The target is a head-tail adaptor protein, modelled with this sequence: MRTGLLRDTIAIYRTEIIQDDFGGTTNHHRLLTTTRANVGYKTGAREVVCDELVYTYQVTFEVWQYVKIQEHTDYIMYKDKKYRVLSVIPVPAQQKKVIETELINE

The starting binder is a nanobody, numbered sequentially along its chain: QVQLAETGGGLVQPGGARTLSCAASESLSLFQKMGWYRQAPGKPRELVAEISFFGETTYGDSLKGRFTISRDNAANTVNLQMNNLAPEDTALYYCNAKRTFDDEEYDYWGQGTQVTVSS

Predicted starting complex, target first:
């Protein structure tokens, strides 16, 4: 995948659970890195939940294969929106990773 | 490629107030820290105030209480409120942003905006 196709910049964040000496736990968010990405939007998914039509926003990010990202601890920030990582699919023949995400409304 | 644009400088009377604003060309969520440094002629550049993406602030010595840093995600800006200005606050004020990109650490600087406190 050539760099000229990666037009956007994303941030990869990790949530870390820190247990203090007094029995409390806190979620700490750390920016791991930023990187270039190709951003693709899937056609809006429509689901029926309890007889209601619900829209989910799923976004695909393509990054270089060397970019490190973990499915359960990491999330993506793009244009001030938070995206939960659903899957990380290596595509070694094209030297890329395809990251399937869904928007988290906060 | 990252561009930082400072506004709000100028001439201020002693005891006056002024707000500096720094607009980033990229989302604030792409930076670990953003802030302000200043440099008076013949002196080293020094930290004025710095804010992390999650709101943690750090101030230069003896500036807390007079200077307040904040961020405005809607405007994509980092702002410095300066109160009770004195001639020793005269300096060129620079916006700074820090991030890791592809596992390397980067500092980005604006061109600077002059604040002059005249008696």
């Amino acid at each position: 995948m050539r760099t000229g196709l990666l037009r956007d910049t994303i941030a990869i964040y990790r949530t870390e659970i820190i247990q203090d000496d007094f029995g409390g736990t806190t979620n700490h968010h750390r920016l791991l890195t930023t990187t270039r990405a190709n951003v693709g939007y899937k056609t809006g998914a429509r689901e029926v939940v309890c007889d209601e039509l619900v829209y989910t926003y799923q976004v695909t990010f393509e990054v270089w294969q060397y970019v490190k990202i973990q499915e359960h601890t990491d999330y993506i920030m793009y244009k001030d929106k938070k995206y939960r990582v659903l899957s990380v699919i290596p595509v070694p023949a094209q030297q890329k990773k395809v990251i399937e995400t869904e928007l988290i409304n906060e | 490629q990252v561009q930082l644009a400072e506004t709000g400088g100028g001439l201020v009377q002693p005891g006056g107030a002024r707000t500096l604003s720094c607009a980033a060309s990229e989302s604030l969520s792409l930076f670990q820290k953003m802030g302000w440094y200043r440099q008076a002629p013949g002196k080293p550049r020094e930290l004025v105030a710095e804010i992390s993406f999650f709101g943690e602030t750090t101030y230069g010595d003896s500036l807390k209480g007079r200077f307040t840093i904040s961020r405005d995600n809607a405007a994509n800006t980092v702002n410095l409120q300066m109160n009770n200005l004195a001639p020793e606050d005269t300096a060129l004020y620079y916006c700074n942003a820090k991030r890791t990109f592809d596992d390397e650490e980067y500092d980005y600087w604006g061109q600077g905006t002059q604040v002059t406190v005249s008696s």

All structures here are computed, and whether a substitution strengthens, weakens or preserves binding is likewise predicted rather than measured.

## Round 1: F101Y

With F101Y present in CDR3, the binder's hold on the target is predicted to loosen greatly. F101 lies against target strand residues T34, T35 and R36. Tyrosine keeps the ring and adds only a hydroxyl, yet the variant cannot be placed reliably on the target, so there are no new contacts to explain the loss. The starting design remains the parent sequence, the one on which the next variant is built.

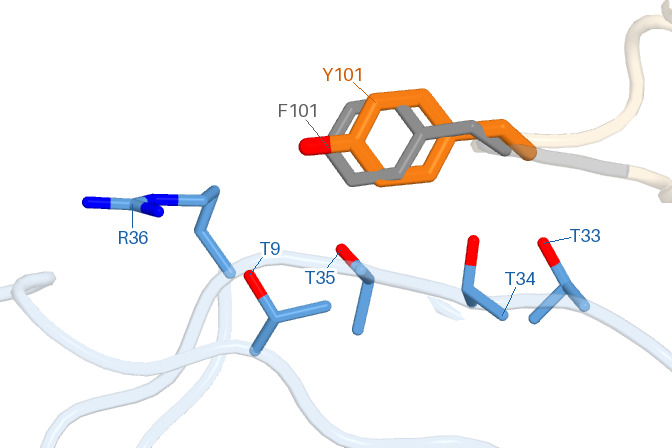
F101Y beside target T9 and T33 to R36, with the old side chain gray, the new one orange and target residues blue, as in all close-ups. Throughout, dashed lines are the polar contacts of just the one model drawn; the text goes by what most predictions agree on, which may be fewer bonds.

## Round 2: R99Q and E105R

Next is the variant with R99Q and E105R, both in CDR3. Predicted verdict: an improved binder. R99 rests against target T34, whereas Q99 only grazes it, and position 105 has no lasting target contact before or after. The contacts do not explain the gain, and neither substitution can be credited alone. Both enter the parent sequence.

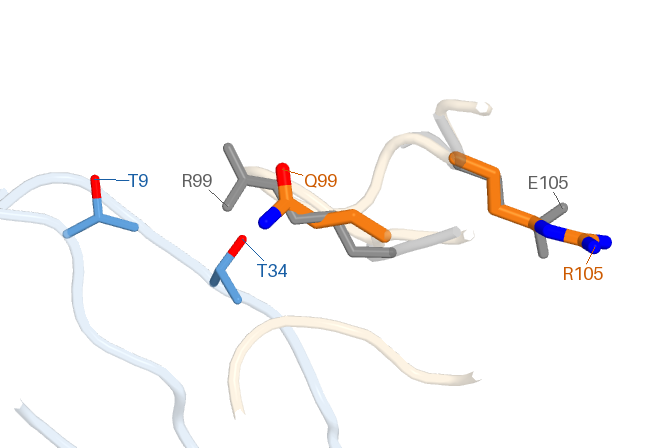
R99Q and E105R, shown with target T9 and T34.

## Round 3: F101Y

The computed outcome of F101Y in the updated parent sequence is a large loss of binding. This time the tyrosine can be placed, and it lies against target T34, T35 and R36 just as phenylalanine does. Keeping the same neighbours is evidently no guarantee of keeping predicted affinity, and the contacts leave the cause open. F101 stays.

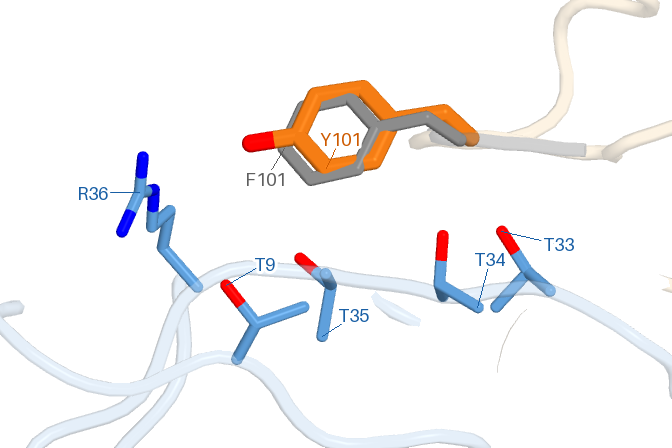
F101Y, shown with target T9 and T33 to R36.

## Round 4: D102E

Variant D102E, assessed against the target, shows a loss in predicted affinity. In CDR3, D102 hydrogen-bonds to target T35 and Y66, leans on the Y66 ring, and makes backbone hydrogen bonds with T33 and T34. Glutamate keeps these bonds and adds one to the backbone of target R36, but its packing shifts from Y66 to T35. The shorter aspartate probably fits better between strand and loop, and it is retained.

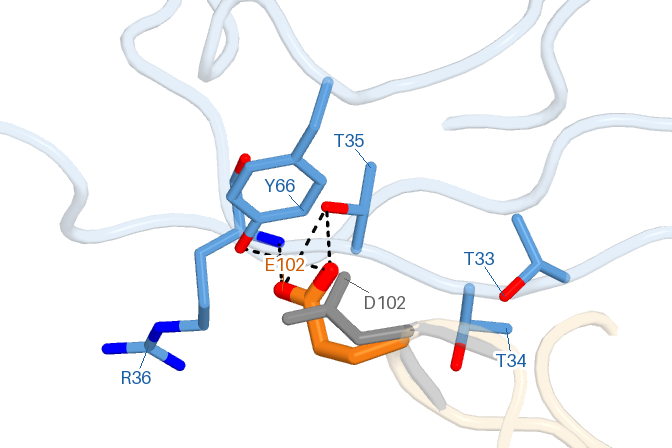
D102E among target T33 to R36 and Y66.

## Round 5: Q32E and F101Y

Introduced together, Q32E and F101Y give a predicted affinity that is severely compromised. In CDR1, Q32 touches target L31 and hydrogen-bonds to its backbone, while F101 covers target T34 to R36. The variant has no dependable modelled position. Glutamate lacks the amide hydrogen-bond donor of glutamine, but F101Y alone is already very costly in this parent sequence, so the effect of Q32E is unknown. Neither is kept.

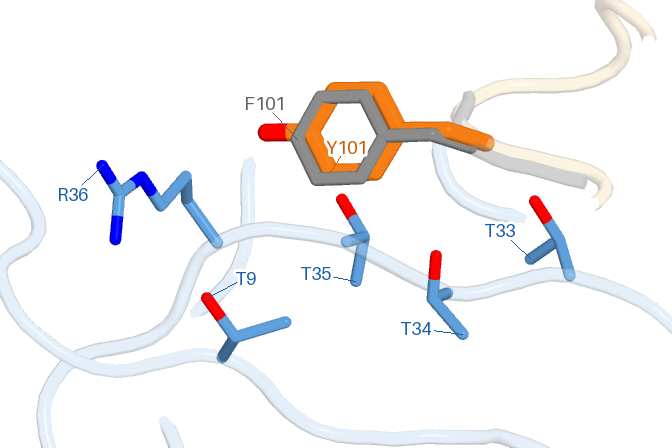
The F101Y substitution of this pair, with target T9 and T33 to R36.

## Round 6: S29N

For S29N in CDR1, computed binding falls far below that of the parent sequence. S29 makes a backbone hydrogen bond with target Y13 and sits against target M77. With asparagine, no convincing bound arrangement emerges. Both side chains are polar, so a plausible inference is that the larger amide lacks room here. Serine stays.

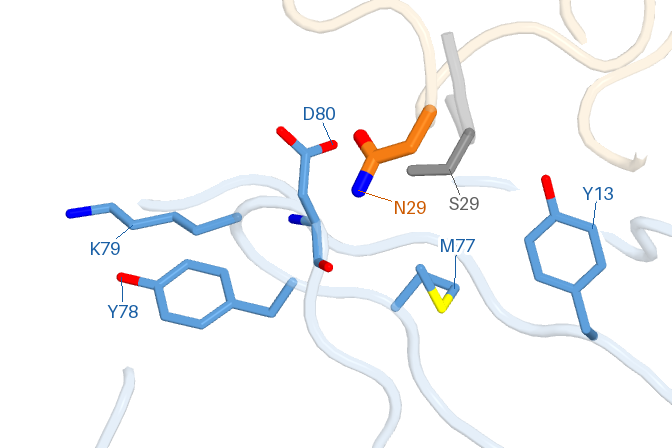
S29N near target Y13 and M77 to D80.

## Round 7: L30I

Once L30I is present, the binder's hold is expected to loosen sharply. This CDR1 leucine nestles among target T9, I10, A11 and T34, and the isoleucine variant finds no reliable placement. The two residues are isomers of similar hydrophobicity, but isoleucine branches at the beta carbon, next to the backbone. Shape therefore seems to matter at this site, and L30 is kept.

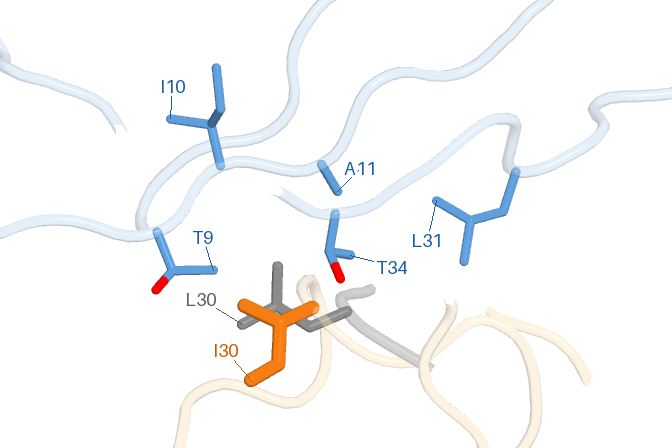
L30I with target T9, I10, A11, L31 and T34.

## Round 8: S29T

The next entry is S29T, and the predicted verdict is a greatly impaired binder. Serine's contacts with target Y13 and M77 give way to a complex too uncertain to interpret. Threonine preserves the hydroxyl and adds a methyl group. Read alongside S29N, this suggests that binder position 29 tolerates little extra bulk. The parent sequence is unchanged.

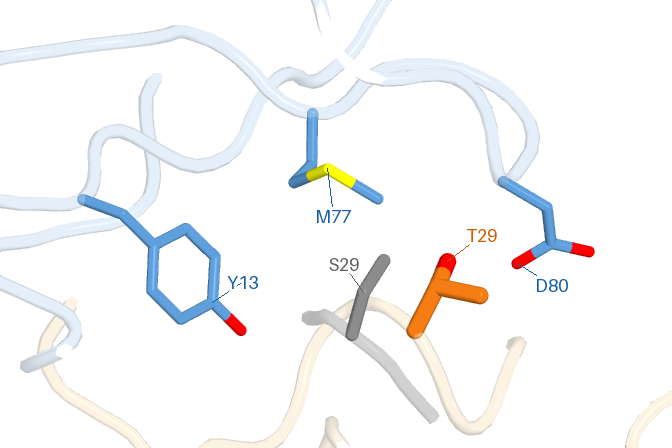
S29T beside target Y13, M77 and D80.

## Round 9: T100I

The outcome of T100I in CDR3 is a predicted gain in binding. Like threonine, isoleucine lies against target T33 and keeps the backbone hydrogen bonding with T34, including a main-chain pairing of the kind found between beta strands. It preserves the beta branch while replacing the hydroxyl with hydrocarbon, which may improve packing without disturbing the backbone. The gain comes even though binder Q32 loses its hydrogen bond and packing with target L31. T100I joins the parent sequence.

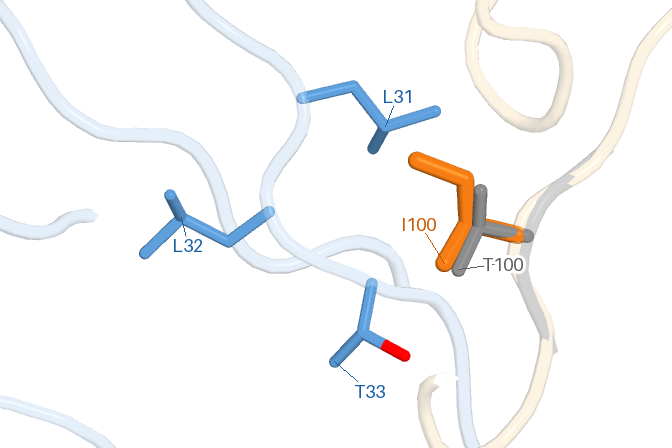
T100I alongside target L31, L32 and T33.

## Round 10: L30I and F101I

The variant carrying L30I and F101I shows a large loss in computed affinity. In this parent sequence, L30 touches target T9 and T34, and F101 spans target T34 to R36. The variant cannot be positioned with confidence. Both sites stay hydrophobic but change shape, and position 101 gives up its flat ring. Since L30I is already costly in round 7, the effect of F101I cannot be separated out. Neither is carried forward.

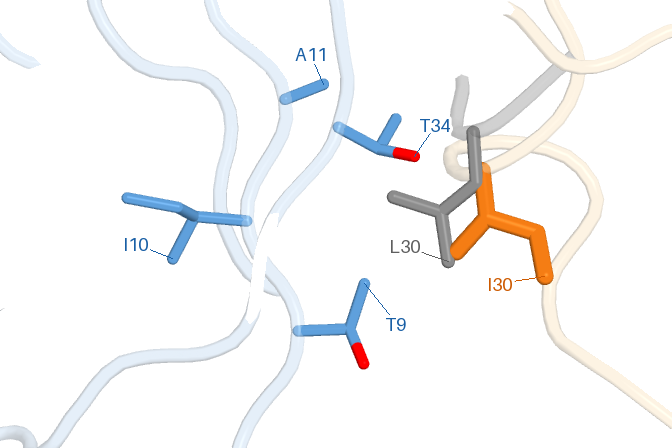
L30I with target T9, I10, A11 and T34, the variant overlaid on the earlier design's pose.

## Round 11: F101Y

Introduced into the parent sequence that now carries I100, F101Y gives a predicted affinity that is roughly conserved. Either ring lies against target T34, T35 and R36. The background differs from round 3 only by T100I, so the neighbouring isoleucine appears to make tyrosine tolerable, though the contacts do not show how. A substitution's effect can depend on the sequence around it. With no clear gain, F101 stays.

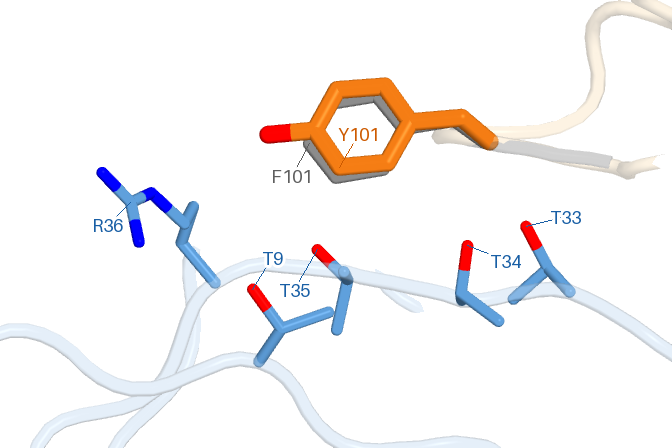
F101Y next to target T9 and T33 to R36.

## Round 12: F31L

When binding is computed for F31L in CDR1, the result is a gain over the parent sequence. Both phenylalanine and leucine merely brush target Y13 and target L31, so direct contacts do not account for the improvement. The smaller side chain might help the binder's loop settle, but that is conjecture. F31L is carried forward.

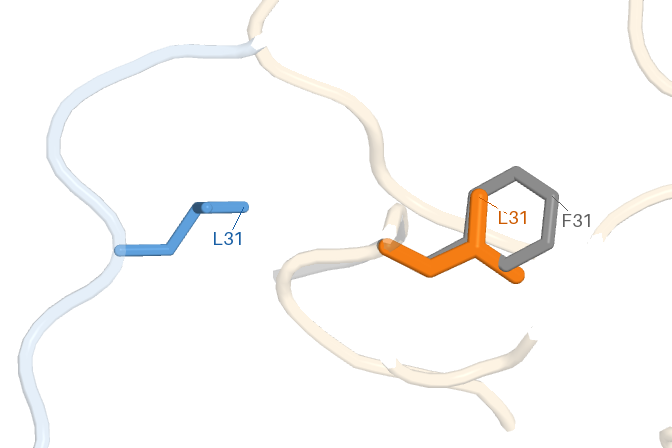
Binder substitution F31L beside the target's own L31.

## Round 13: D103N

With D103N in CDR3, the binder's hold is predicted to stay about the same. Aspartate and asparagine each make a backbone hydrogen bond with target T33. The substitution removes a negative charge while nearly preserving shape, which suggests that this charge contributes little. The parent sequence keeps D103.

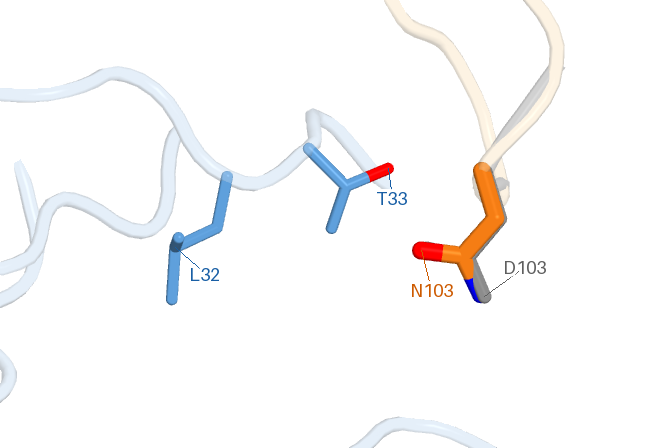
D103N near target L32 and T33.

## Round 14: F101S and D102E

Now comes the variant with F101S and D102E. Computed verdict: a severely impaired binder. In the parent sequence, these neighbours together engage target T33 to R36 and Y66, whereas the variant has no trustworthy bound structure. Serine removes the aromatic surface, and glutamate repeats the lengthening that is unfavorable in round 4. Both may contribute, in unknown proportions, and neither is kept.

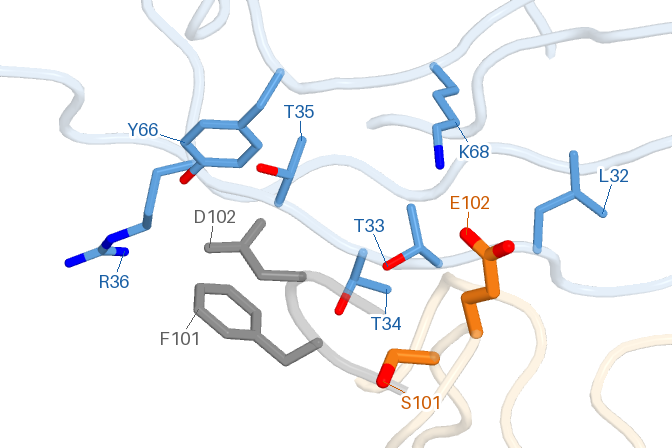
F101S and D102E with target L32 to R36, Y66 and K68, the variant overlaid on the earlier design's pose.

## Round 15: I100W

The modelled outcome of I100W is a large loss of binding. In the current parent sequence, I100 fits against target L32 and T33. Tryptophan keeps the backbone hydrogen bonds with target T34 but loses that packing, and binder D103 also loses its backbone hydrogen bond with target T33. The bulky indole probably cannot sit where isoleucine does and may unsettle the nearby loop. I100 stays.

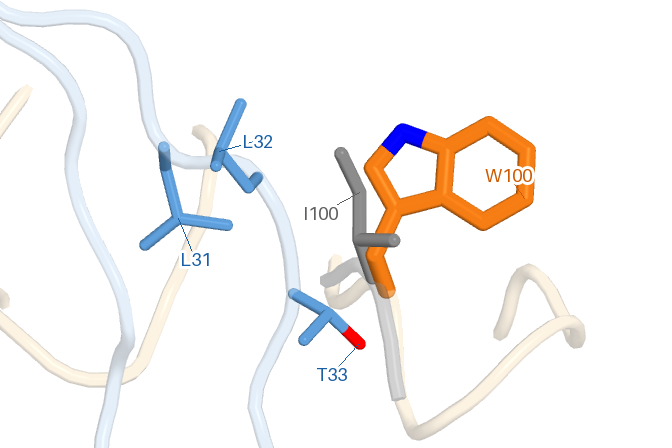
I100W alongside target L31, L32 and T33.

## Round 16: S27G

Variant S27G, assessed against the target, shows essentially no change in predicted affinity. S27 in CDR1 hydrogen-bonds to D80 in a target loop, while glycine makes no persistent contact. The bond seems to be worth little, perhaps because water can satisfy the same polar groups. The parent sequence retains S27.

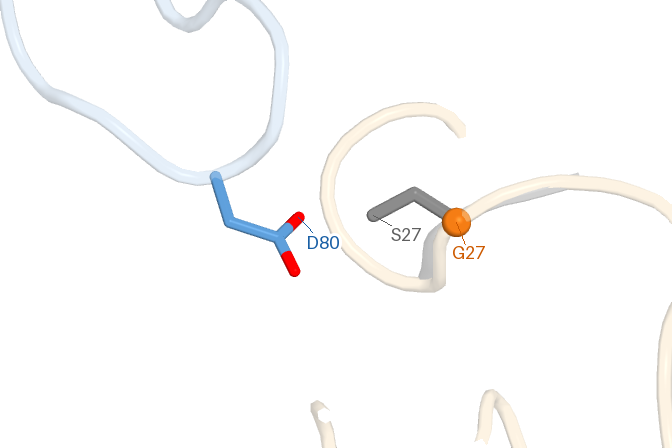
S27G, shown with target D80.

## Round 17: F101Y and D103P

Introduced together, F101Y and D103P leave the expected affinity heavily compromised. F101 normally covers target T34 to R36, and D103 makes a backbone hydrogen bond with target T33, but the variant's placement is unresolved. Proline restricts the backbone and lacks an amide hydrogen, so it could distort this stretch of CDR3. However, it is not tested alone, and the effect of F101Y varies with background. Both are dropped.

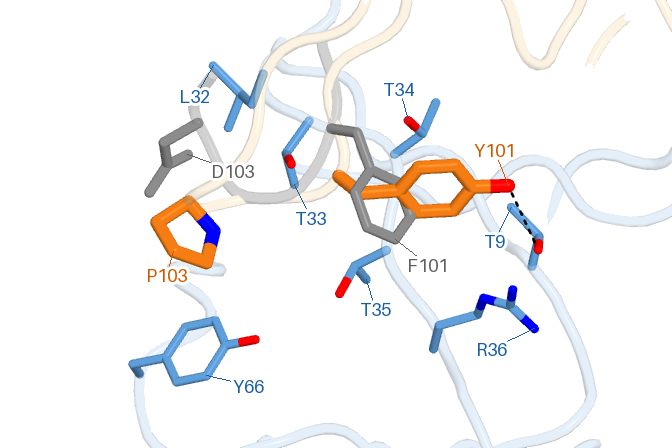
F101Y and D103P with target T9, L32 to R36 and Y66.

## Round 18: I100F

For I100F, the binding prediction is a loss relative to the parent sequence. Phenylalanine, like tryptophan, preserves the backbone hydrogen bonds with target T34 but gives up the packing against target L32 and T33. The penalty is milder than with tryptophan. Together, the variants at position 100 suggest that a compact, beta-branched shape matters more than sheer hydrophobic area. Isoleucine is retained.

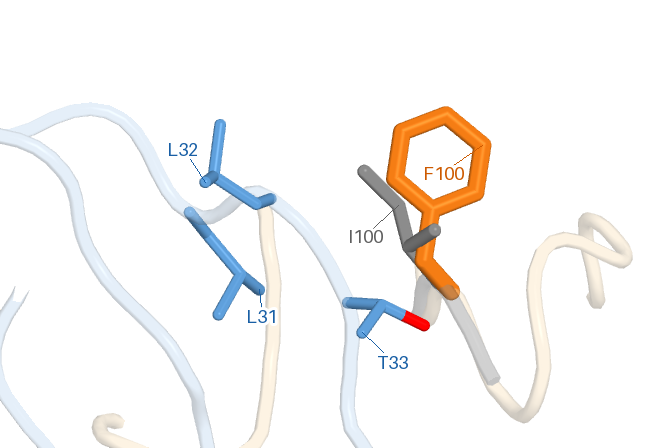
I100F next to target L31, L32 and T33.

## Round 19: L30G

With L30G present, the binder's modelled hold loosens. Leucine's packing against target T9, I10, A11 and T34 is replaced by glancing contact with target A11, Y13, L31 and T34. Removing the side chain probably leaves this patch uncovered. The loss is smaller than for L30I, hinting that a misfitting side chain can cost more than an absent one, although the parent sequences differ. L30 stays.

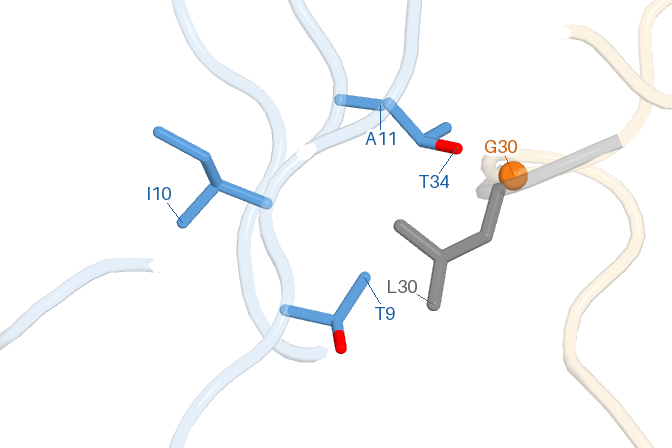
L30G with target T9, I10, A11 and T34.

## The resulting design

The best design overall comes from round 12 and carries F31L, R99Q, T100I and E105R. It is predicted to bind far better than the starting nanobody, and its interface is modelled with confidence.

Final sequence: QVQLAETGGGLVQPGGARTLSCAASESLSLLQKMGWYRQAPGKPRELVAEISFFGETTYGDSLKGRFTISRDNAANTVNLQMNNLAPEDTALYYCNAKQIFDDERYDYWGQGTQVTVSS

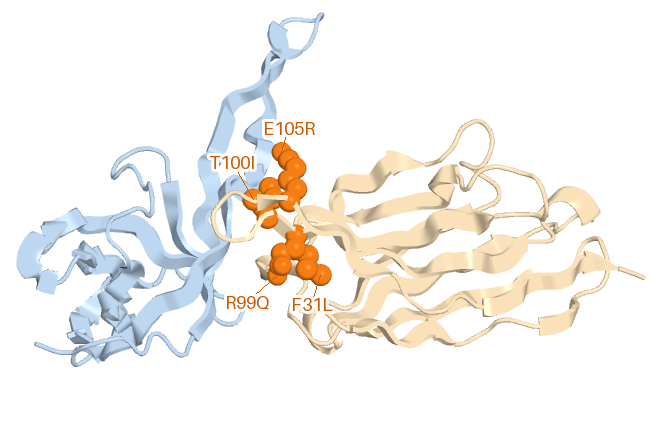
The whole final complex, with the target pale blue, the binder pale orange and the side chains that differ from the start as orange spheres.

## What this target wants from a binder

The predictions favor a CDR3 that runs along the target strand from L32 to R36, with binder positions 100 and 102 pairing backbone to backbone with target T34. Position 100 does best with a compact, branched hydrophobic residue, isoleucine among those tried. Phenylalanine is the dependable choice at 101, where tyrosine matches it in only one background. Position 102 favors the short aspartate, which reaches target T35 and Y66.

In CDR1, they favor a small serine at 29 beside target Y13 and M77, and leucine at 30 over target T9 to A11 and T34. Leucine at binder position 31 and the pair Q99 and R105 also improve predicted binding, for reasons the contacts do not reveal. The side chain at 27 and the charge at 103 appear dispensable. CDR2 completes the final interface, with F53 against target M77 and D80, F54 against target Y13, H29 and Y75, and E56 hydrogen-bonded to target H28, though no substitution tests these positions.

The predictions argue against enlarging binder residue 29, beta-branching or removing the side chain at 30, placing an aromatic ring at 100, and lengthening the acid at 102. Isoleucine or serine at 101 and proline at 103 also call for caution, although each is seen only alongside another substitution.